# FimV C-terminal domain: notebook on a 75-residue minibinder

The target is the FimV C-terminal domain-containing protein from Burkholderiales; the sequence used may be one domain of it. FimV proteins are best known for their part in type IV pilus function.

Target sequence: MSNPTPDALHDAMGRQLFAQLEALPGSRRLKPEQLEVIYSLAYAHVVQNQHAQALPIFAFLVQYGPTRRHYLAGLALCLHAGGRFDEAVNMHSLALVLFPEHLEPALHMAESLAAKGDIDAARHLLKQVVATDTPELSARAATLLERLARREEATT

Starting binder sequence: NKKKNFKLFKAVLRILVKIAIKKVKKAMDEDEDDEDSEELGKIIDDLEEIADQIDDLSPEEVRELIAALIAFLNN

This is the structural model for those sequences.
């Protein structure tokens, strides 16, 4: 199929997934401006802590604009708020694959893992974030690690 | 810098494999058909083998498996 270097092949898989998502008929039916108006409605629900009302709107946005980071993030947030932690993790993983230089979704994955009680997985993931070449993100991950340690002490 | 992120993506893959195994086990428990349960069991065996081999995977293989698991979990 292709003879590129390992790094080029790695990037090619991400670009291929991105192109496949953009080619879906739903993603081409509405203009970006129209989707952003709908996003404003979903965001208004989130600001009012009405995540259950926002969730179907973000699901629609992801269906019609599946390569928009803020739509993926909004859906994941609402899934997390509704206790659907594995689905939130899956949406964050999609964001990481589509945008591999934007690692913030890994922090949110860890929050969902911790919320479902998988503290060991959350800690392991956060340690990998600390090890990245992104000082601000690493600092946020270290803060979350400290918070998890405090929770563990309080419950034991 | 892609080299630094590789360990992060391996951690993501491990998490997704674990979630996928849980989903398949739940489907097995809800399925009364023995033939379907046998097929689901083979999928669990394959997922467990992936989990055992994660540290030996190339960056390309990790990315490919993450994408496949996302598609599976969205099903």
């Amino acid at each position: 199929m292709s003879n590129p270097t390992p790094d080029a092949l790695h990037d090619a898989m991400g670009r291929q997934l991105f192109a496949q998502l953009e080619a879906l008929p739903g993603s081409r039916r509405l203009k970006p401006e129209q989707l952003e108006v709908i996003y404003s409605l979903a965001y208004a629900h989130v600001v009012q802590n009405q995540h259950a009302q926002a969730l179907p709107i973000f699901a629609f946005l992801v269906q019609y604009g599946p390569t928009r980071r803020h739509y993926l993030a909004g859906l994941a947030l609402c899934l997390h708020a509704g206790g659907r932690f594995d689905e939130a993790v899956n949406m964050h993983s999609l964001a990481l694959v589509l945008f591999p230089e934007h690692l913030e979704p890994a922090l949110h994955m860890a929050e969902s893992l911790a919320a479902k009680g998988d503290i060991d997985a959350a800690r392991h993931l956060l340690k990998q974030v600390v090890a990245t070449d992104t000082p601000e993100l690493s600092a946020r991950a270290a803060t979350l690690l400290e918070r998890l340690a405090r929770r563990e002490e309080a419950t034991t | 810098n892609k080299k630094k992120n590789f360990k992060l993506f391996k951690a993501v893959l491990r998490i997704l494999v674990k979630i996928a195994i849980k989903k398949v086990k739940k489907a097995m428990d809800e399925d009364e058909d023995d033939e379907d349960s046998e097929e689901l069991g083979k999928i669990i065996d394959d997922l467990e083998e992936i989990a055992d081999q994660i540290d030996d995977l190339s960056p390309e293989e990790v990315r490919e498996l993450i994408a496949a698991l996302i598609a599976f979990l969205n099903n």

Structures and outcomes here are all computed: a model predicts each complex and ranks its binding, and nothing is measured. Each variant is built on the current lead and replaces it only if it ranks better.

The site is a largely nonpolar surface on the target's helices, including V89, L94, L96, V97, L103, A106, M109, L113 and L125. Polar and charged residues sit among and around these: D86, N90, S93, K116, D118 and Q128. The binder covers it with two helices. From helix 1, L8, F9, V12, I15, L16 and I19 face the target, while K18 forms a salt bridge with target D118. From helix 3, I66, I70 and L73 rest on V97, S93, L94 and N90, and N74 hydrogen-bonds to N90. Nearby, binder E60, R63 and E64 meet target L9, H10 and M13.

## I15F/R63T

This variant joins an edit in the middle of helix 1 to one in helix 3. Probably, I15F/R63T leaves the binder binding the target far less tightly, so the current lead stays as it is. I15 sits among target M109, L113 and L125, and R63 lies against H10. With both edits in place, the model finds no placement it trusts, so there are no new contacts to read. Phenylalanine is bulkier than isoleucine and may not fit between those three side chains, but nothing here separates its effect from that of R63T.

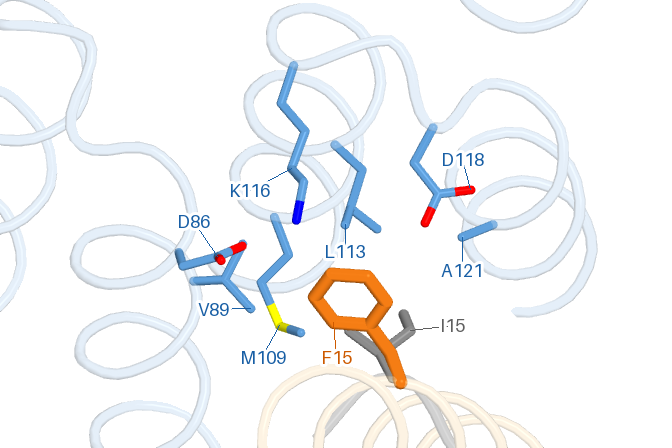
Close-up of I15F, with the old side chain in gray, the new one in orange and target residues, including M109 and L113, in blue. Only one of the repeated predictions is pictured each time, with dashes for its possible hydrogen bonds; some don't hold up in repeat predictions, and the text doesn't count them.

## I70V

The edit trims one carbon from a helix 3 side chain. Here's what I70V does to this binder: it raises predicted affinity, and V70 enters the current lead. I70 rests on target S93 and L94. V70 keeps both, adds contact with N90, and its backbone now hydrogen-bonds to N90. The smaller side chain perhaps lets the helix sit closer to the target here.

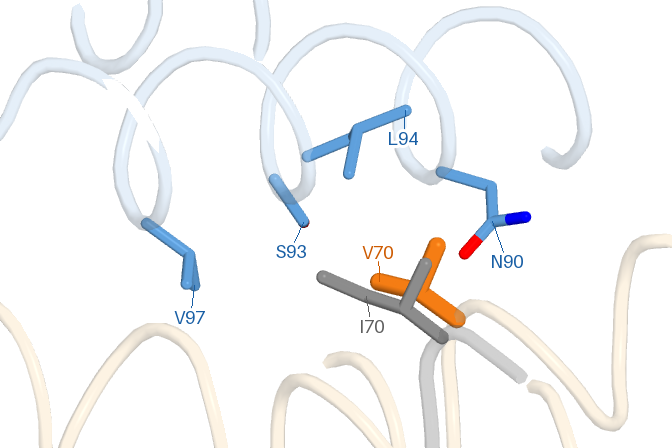
Close-up of I70V, with target residues N90, S93, L94 and V97.

## V12I

V12, in helix 1, gains one carbon. V12I is worth a look, because it doesn't really move predicted binding to the target; V12 stays in the lead. Valine and isoleucine both lie against target M109. Both are nonpolar and close in size, which probably explains the tie.

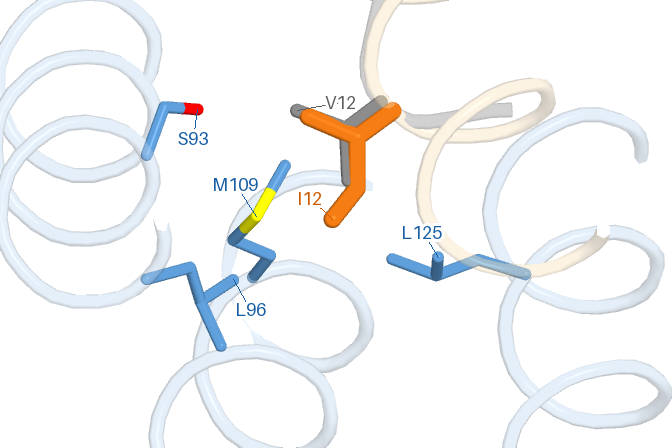
Close-up of V12I, with target residues S93, L96, M109 and L125.

## N74A

This edit replaces a polar side chain near the end of helix 3 with a small nonpolar one. Probably, N74A leaves the binder binding the target more tightly, and A74 is carried forward. N74 hydrogen-bonds to target N90; A74 gives that up and only grazes the same residue. By contact count alone this looks like a loss. One possible reason is that the hydrogen bond doesn't repay the cost of drawing a polar side chain away from water.

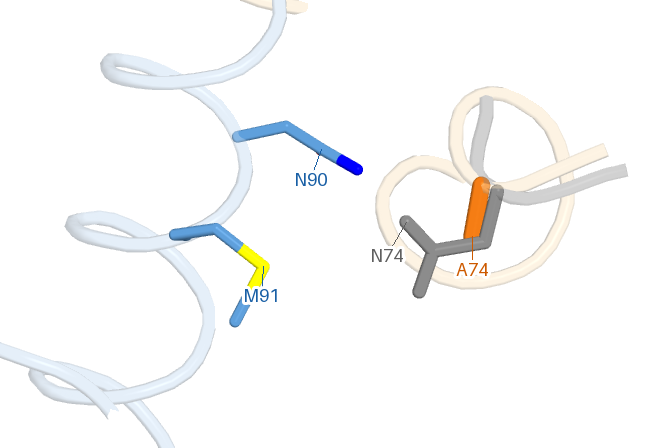
Close-up of N74A, with target residues N90 and M91.

## R14T/E60S

Two polar positions change together, one in each contacting helix. Here's what R14T/E60S does to this binder: it keeps predicted affinity about the same, and neither edit is kept. R14 makes only slight contact with target H124, and T14 has no lasting contact. E60, which lies against M13 in the current lead, becomes S60 against H10. These look like marginal contacts, though a small gain and a small loss could also cancel.

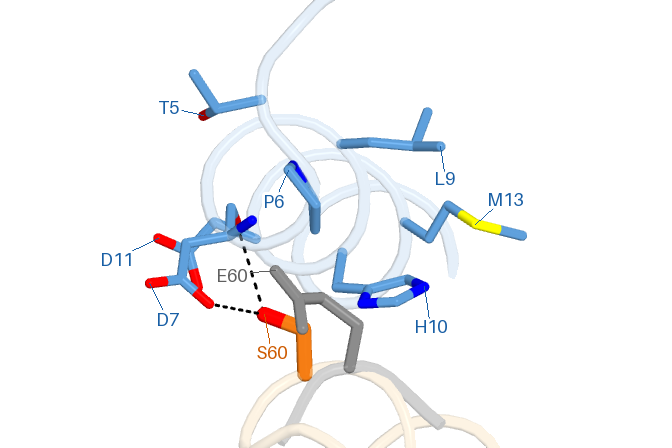
Close-up of E60S, with target residues including L9, H10 and M13.

## K4R/L8N

K4R swaps one positive residue for another in the loop before helix 1, while L8N puts a polar side chain near the helix's start. K4R/L8N is worth a look, because it severely impairs predicted binding to the target; the lead is unchanged. L8 nestles against target L103, A106 and Q128, while K4 lightly touches D133. The model loses confidence in where the variant sits. A polar asparagine is a poor match for the nonpolar L103 and A106, so L8N is the likelier cause, but the pair was not split.

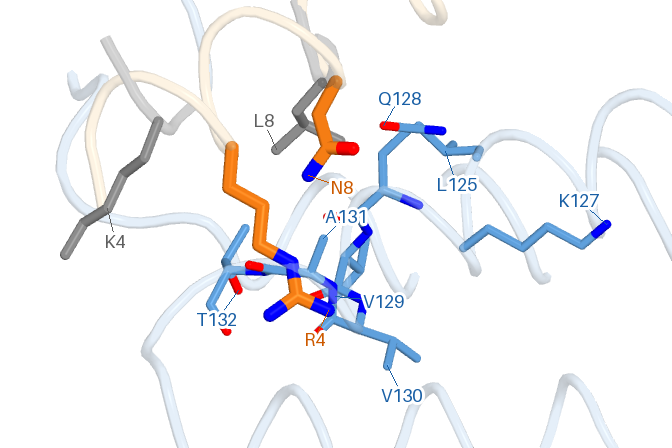
Close-up of L8N and K4R, the variant laid onto the earlier design's pose, with target residues including L125, Q128 and T132.

## N1S/K2V

Both edits fall in the loop at the binder's first residues. Probably, N1S/K2V leaves the binder binding the target more tightly, and both edits join the lead. N1 has no lasting contact, and K2 only brushes target D7. Afterward, the backbone of S1 hydrogen-bonds to E101, V2 lightly touches P100, and the unchanged F9 also reaches L103. Swapping a charged lysine for nonpolar valine may suit the neighborhood of P100, but the two edits were never tested apart, so the credit stays shared.

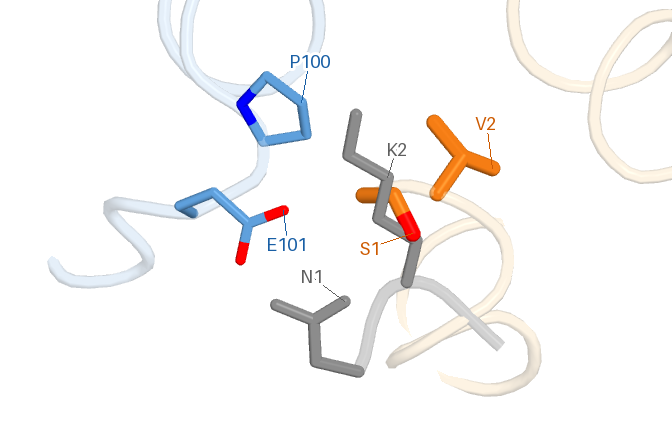
Close-up of N1S and K2V, the old binder laid onto the new pose, with target residues P100 and E101.

## F9M

An aromatic side chain in helix 1 gives way to a flexible, nonaromatic one. Here's what F9M does to this binder: it lowers predicted affinity, so F9 remains. F9 spans target L96, P100 and L103; M9 holds only L96. The S1 backbone hydrogen bond to E101 goes too, while K4 gains contact with T132 and E64 with M13. Methionine is nonpolar as well, so the loss suggests that the broad aromatic ring matters here.

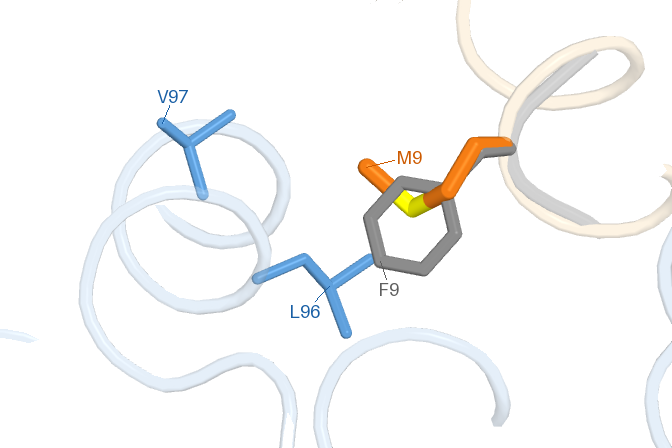
Close-up of F9M, the old binder laid onto the new pose, with target residues L96 and V97.

## N5H

N5 sits in the loop just ahead of helix 1. N5H is worth a look, because it leaves predicted binding to the target about where it was, and N5 is retained. N5 lightly touches target P100, L103 and T132, whereas H5 settles more firmly on L103 and T132. Meanwhile F9 loses its contact with L103, and E64 gains M13. The larger histidine may simply take over part of L103 from F9.

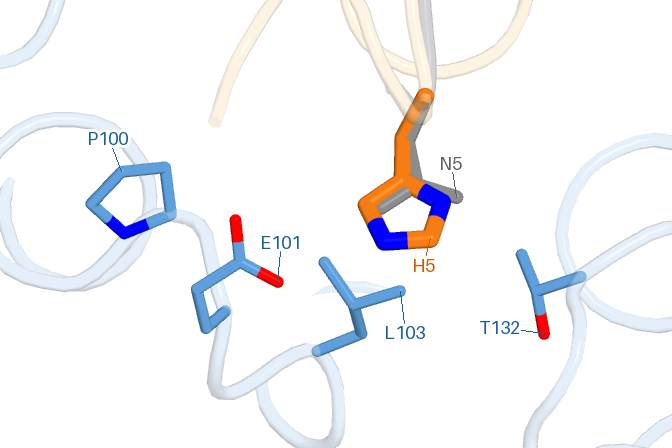
Close-up of N5H, the old binder laid onto the new pose, with target residues P100, E101, L103 and T132.

## L8W

Here L8 changes alone, to the largest nonpolar side chain. Probably, L8W leaves the binder binding the target far less tightly, and L8 stays. The leucine's contacts with target L103, A106 and Q128 have no reliable replacement, because the predicted pose falls apart. Tryptophan is probably too big for the space leucine fills.

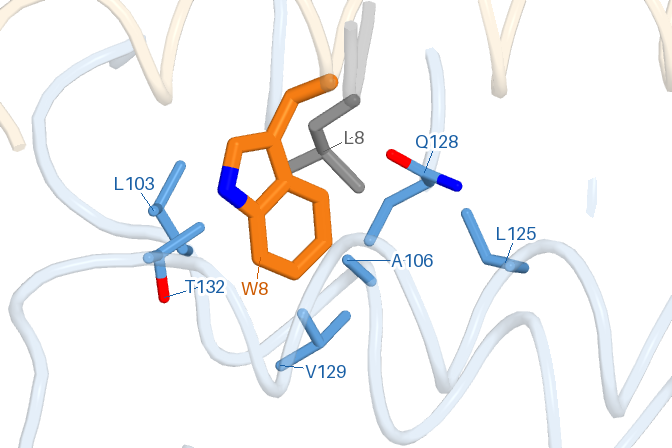
Close-up of L8W, the variant laid onto the earlier design's pose, with target residues including L103, A106 and Q128.

## F9R

The same aromatic position now receives a positive charge. Here's what F9R does to this binder: it sharply lowers predicted affinity, and the lead keeps F9. R9 leaves target L96, P100 and L103 and instead contacts and hydrogen-bonds to H10. The S1 hydrogen bond to E101 and V70's contact with N90 also disappear; E64 picks up M13. A charged side chain is likely a poor substitute on this nonpolar patch.

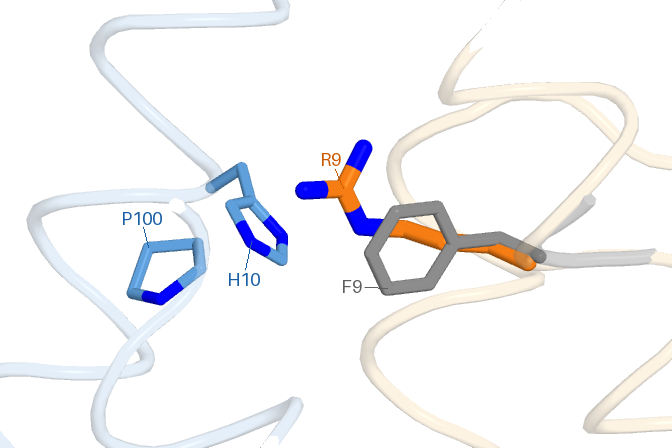
Close-up of F9R, the old binder laid onto the new pose, with target residues H10 and P100.

## L16R

L16 lies mid-helix 1, facing the target. L16R is worth a look, because it badly impairs predicted binding to the target, and L16 holds its place. L16 rests on S93. R16 reaches V89 and N90 and hydrogen-bonds to N90, yet its neighbors suffer: I19 loses D86, K22 loses its salt bridge with D86, and L73 loses N90. R63 gains P100. The long, charged arginine probably disturbs the packing around it more than its new hydrogen bond repays.

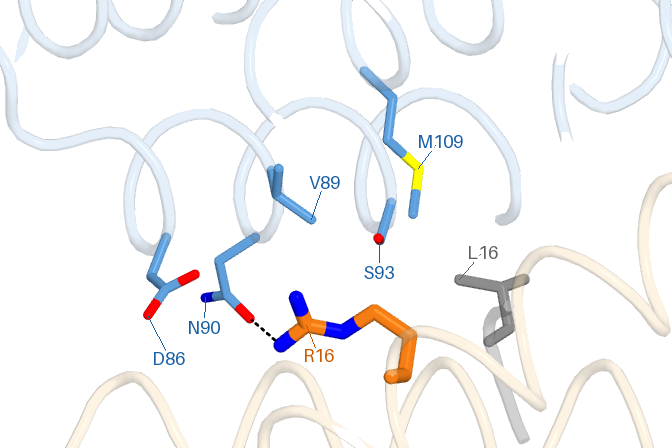
Close-up of L16R, with target residues D86, V89, N90, S93 and M109.

## L69V

L69 is in helix 3, beside V70. Probably, L69V leaves the binder binding the target about as tightly, and the lead doesn't change. Both side chains only skim target N90, so there is little contact to lose. E64 gains M13, with no clear benefit.

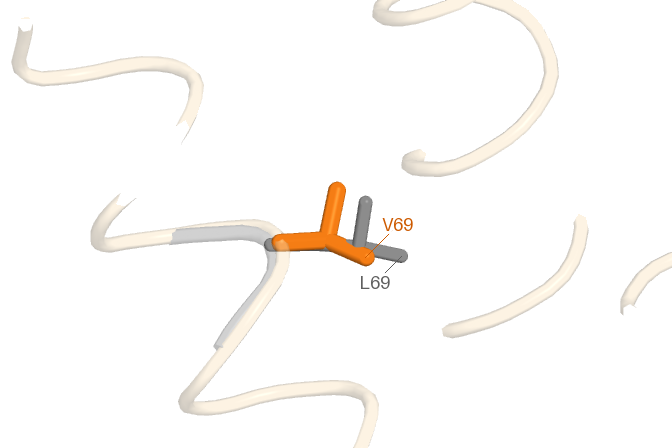
Close-up of L69V, the old binder laid onto the new pose, with no target residue near enough to be drawn.

## N5H/L69I

N5H returns, now joined by a different edit at L69. Here's what N5H/L69I does to this binder: it keeps predicted affinity roughly unchanged, and neither edit is adopted. H5 again settles on target L103 and T132 while F9 gives up L103, and I69 still only skims N90. Isoleucine matches leucine in size and polarity, which fits the small effect.

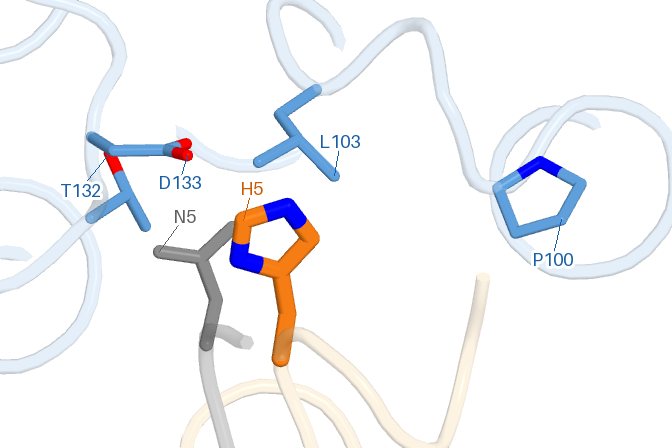
Close-up of N5H, with target residues P100, L103, T132 and D133.

## S58T

S58 is in the loop before helix 3. S58T is worth a look, because it scarcely moves predicted binding to the target, and S58 is kept. Neither serine nor threonine makes lasting contact with the target, and both are small and polar.

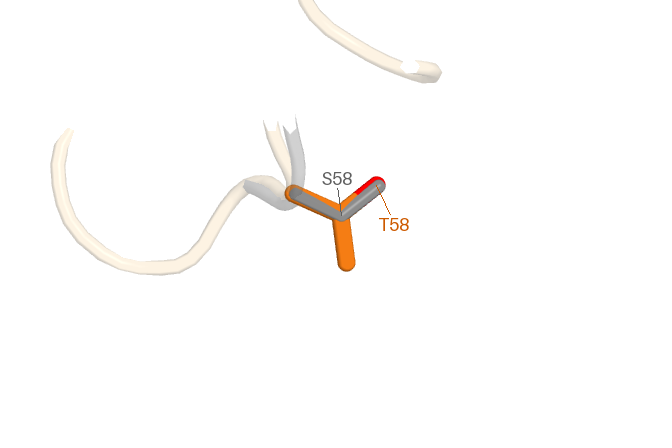
Close-up of S58T, the old binder laid onto the new pose, with no target residue near enough to be drawn.

## R14N

Position 14 is edited again, this time alone. Probably, R14N leaves the binder binding the target about as tightly, and R14 remains. Its slight contact with target H124 vanishes. K18 also loses its salt bridge with D118, while E64 gains M13. The contacts don't say why losing a salt bridge costs so little; surface charge pairs often add little because water competes for them.

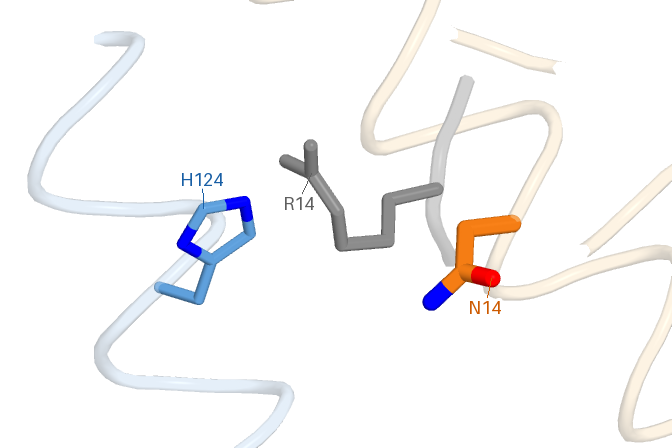
Close-up of R14N, with target residue H124.

## K7N

K7 lies at the start of helix 1. Here's what K7N does to this binder: it keeps predicted affinity about the same, and K7 stays. Lysine and asparagine each touch target Q128 only lightly, so losing the positive charge seems to matter little. E64 again gains M13.

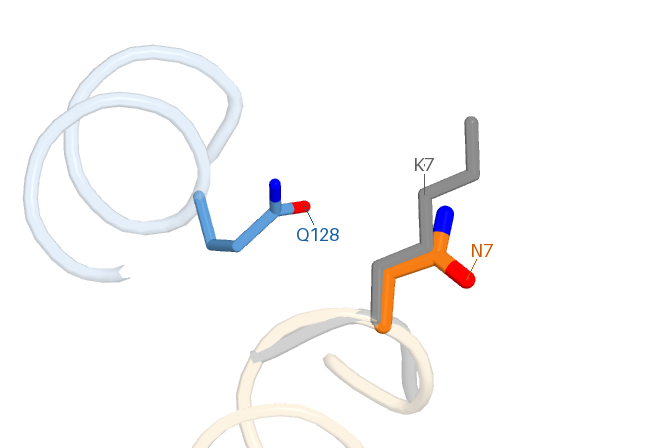
Close-up of K7N, the old binder laid onto the new pose, with target residue Q128.

## The final lead

The best design carries N1S, K2V, I70V and N74A, and is predicted to bind far better than the starting binder.

Final binder sequence: SVKKNFKLFKAVLRILVKIAIKKVKKAMDEDEDDEDSEELGKIIDDLEEIADQIDDLSPEEVRELIAALVAFLAN

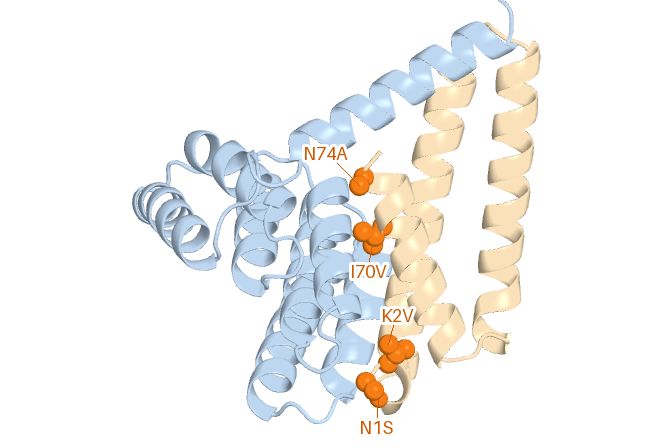
The whole final complex, target pale blue and binder pale orange, with the side chains that differ from the start as orange spheres.

## What this target wants from a binder

The predictions favor a nonpolar face on helix 1, closely matched in size. Position 8 wants leucine: tryptophan alone is far worse, and asparagine fails too, though alongside K4R. Position 9 wants a broad aromatic, since methionine falls short and arginine does much worse across L96, P100 and L103. Position 16 favors leucine over arginine, even though arginine gains a hydrogen bond. Position 12 accepts valine or isoleucine against M109. Isoleucine serves at position 15, while phenylalanine is doubtful, having been tried only with R63T.

On helix 3, the predictions favor compact nonpolar side chains near N90: valine at 70 and alanine at 74. At the binder's first residues, serine and valine help as a pair near P100 and E101, with their separate shares unknown.

Positions 5, 7, 14, 58 and 69 tolerate the changes tried, so they offer little leverage but some freedom. K18 and K22 pair with D118 and D86 in the final model, but neither was edited, so their value is untested. What to avoid is charge or excess bulk in the helix 1 core, and trusting a new hydrogen bond to make up for disturbed packing.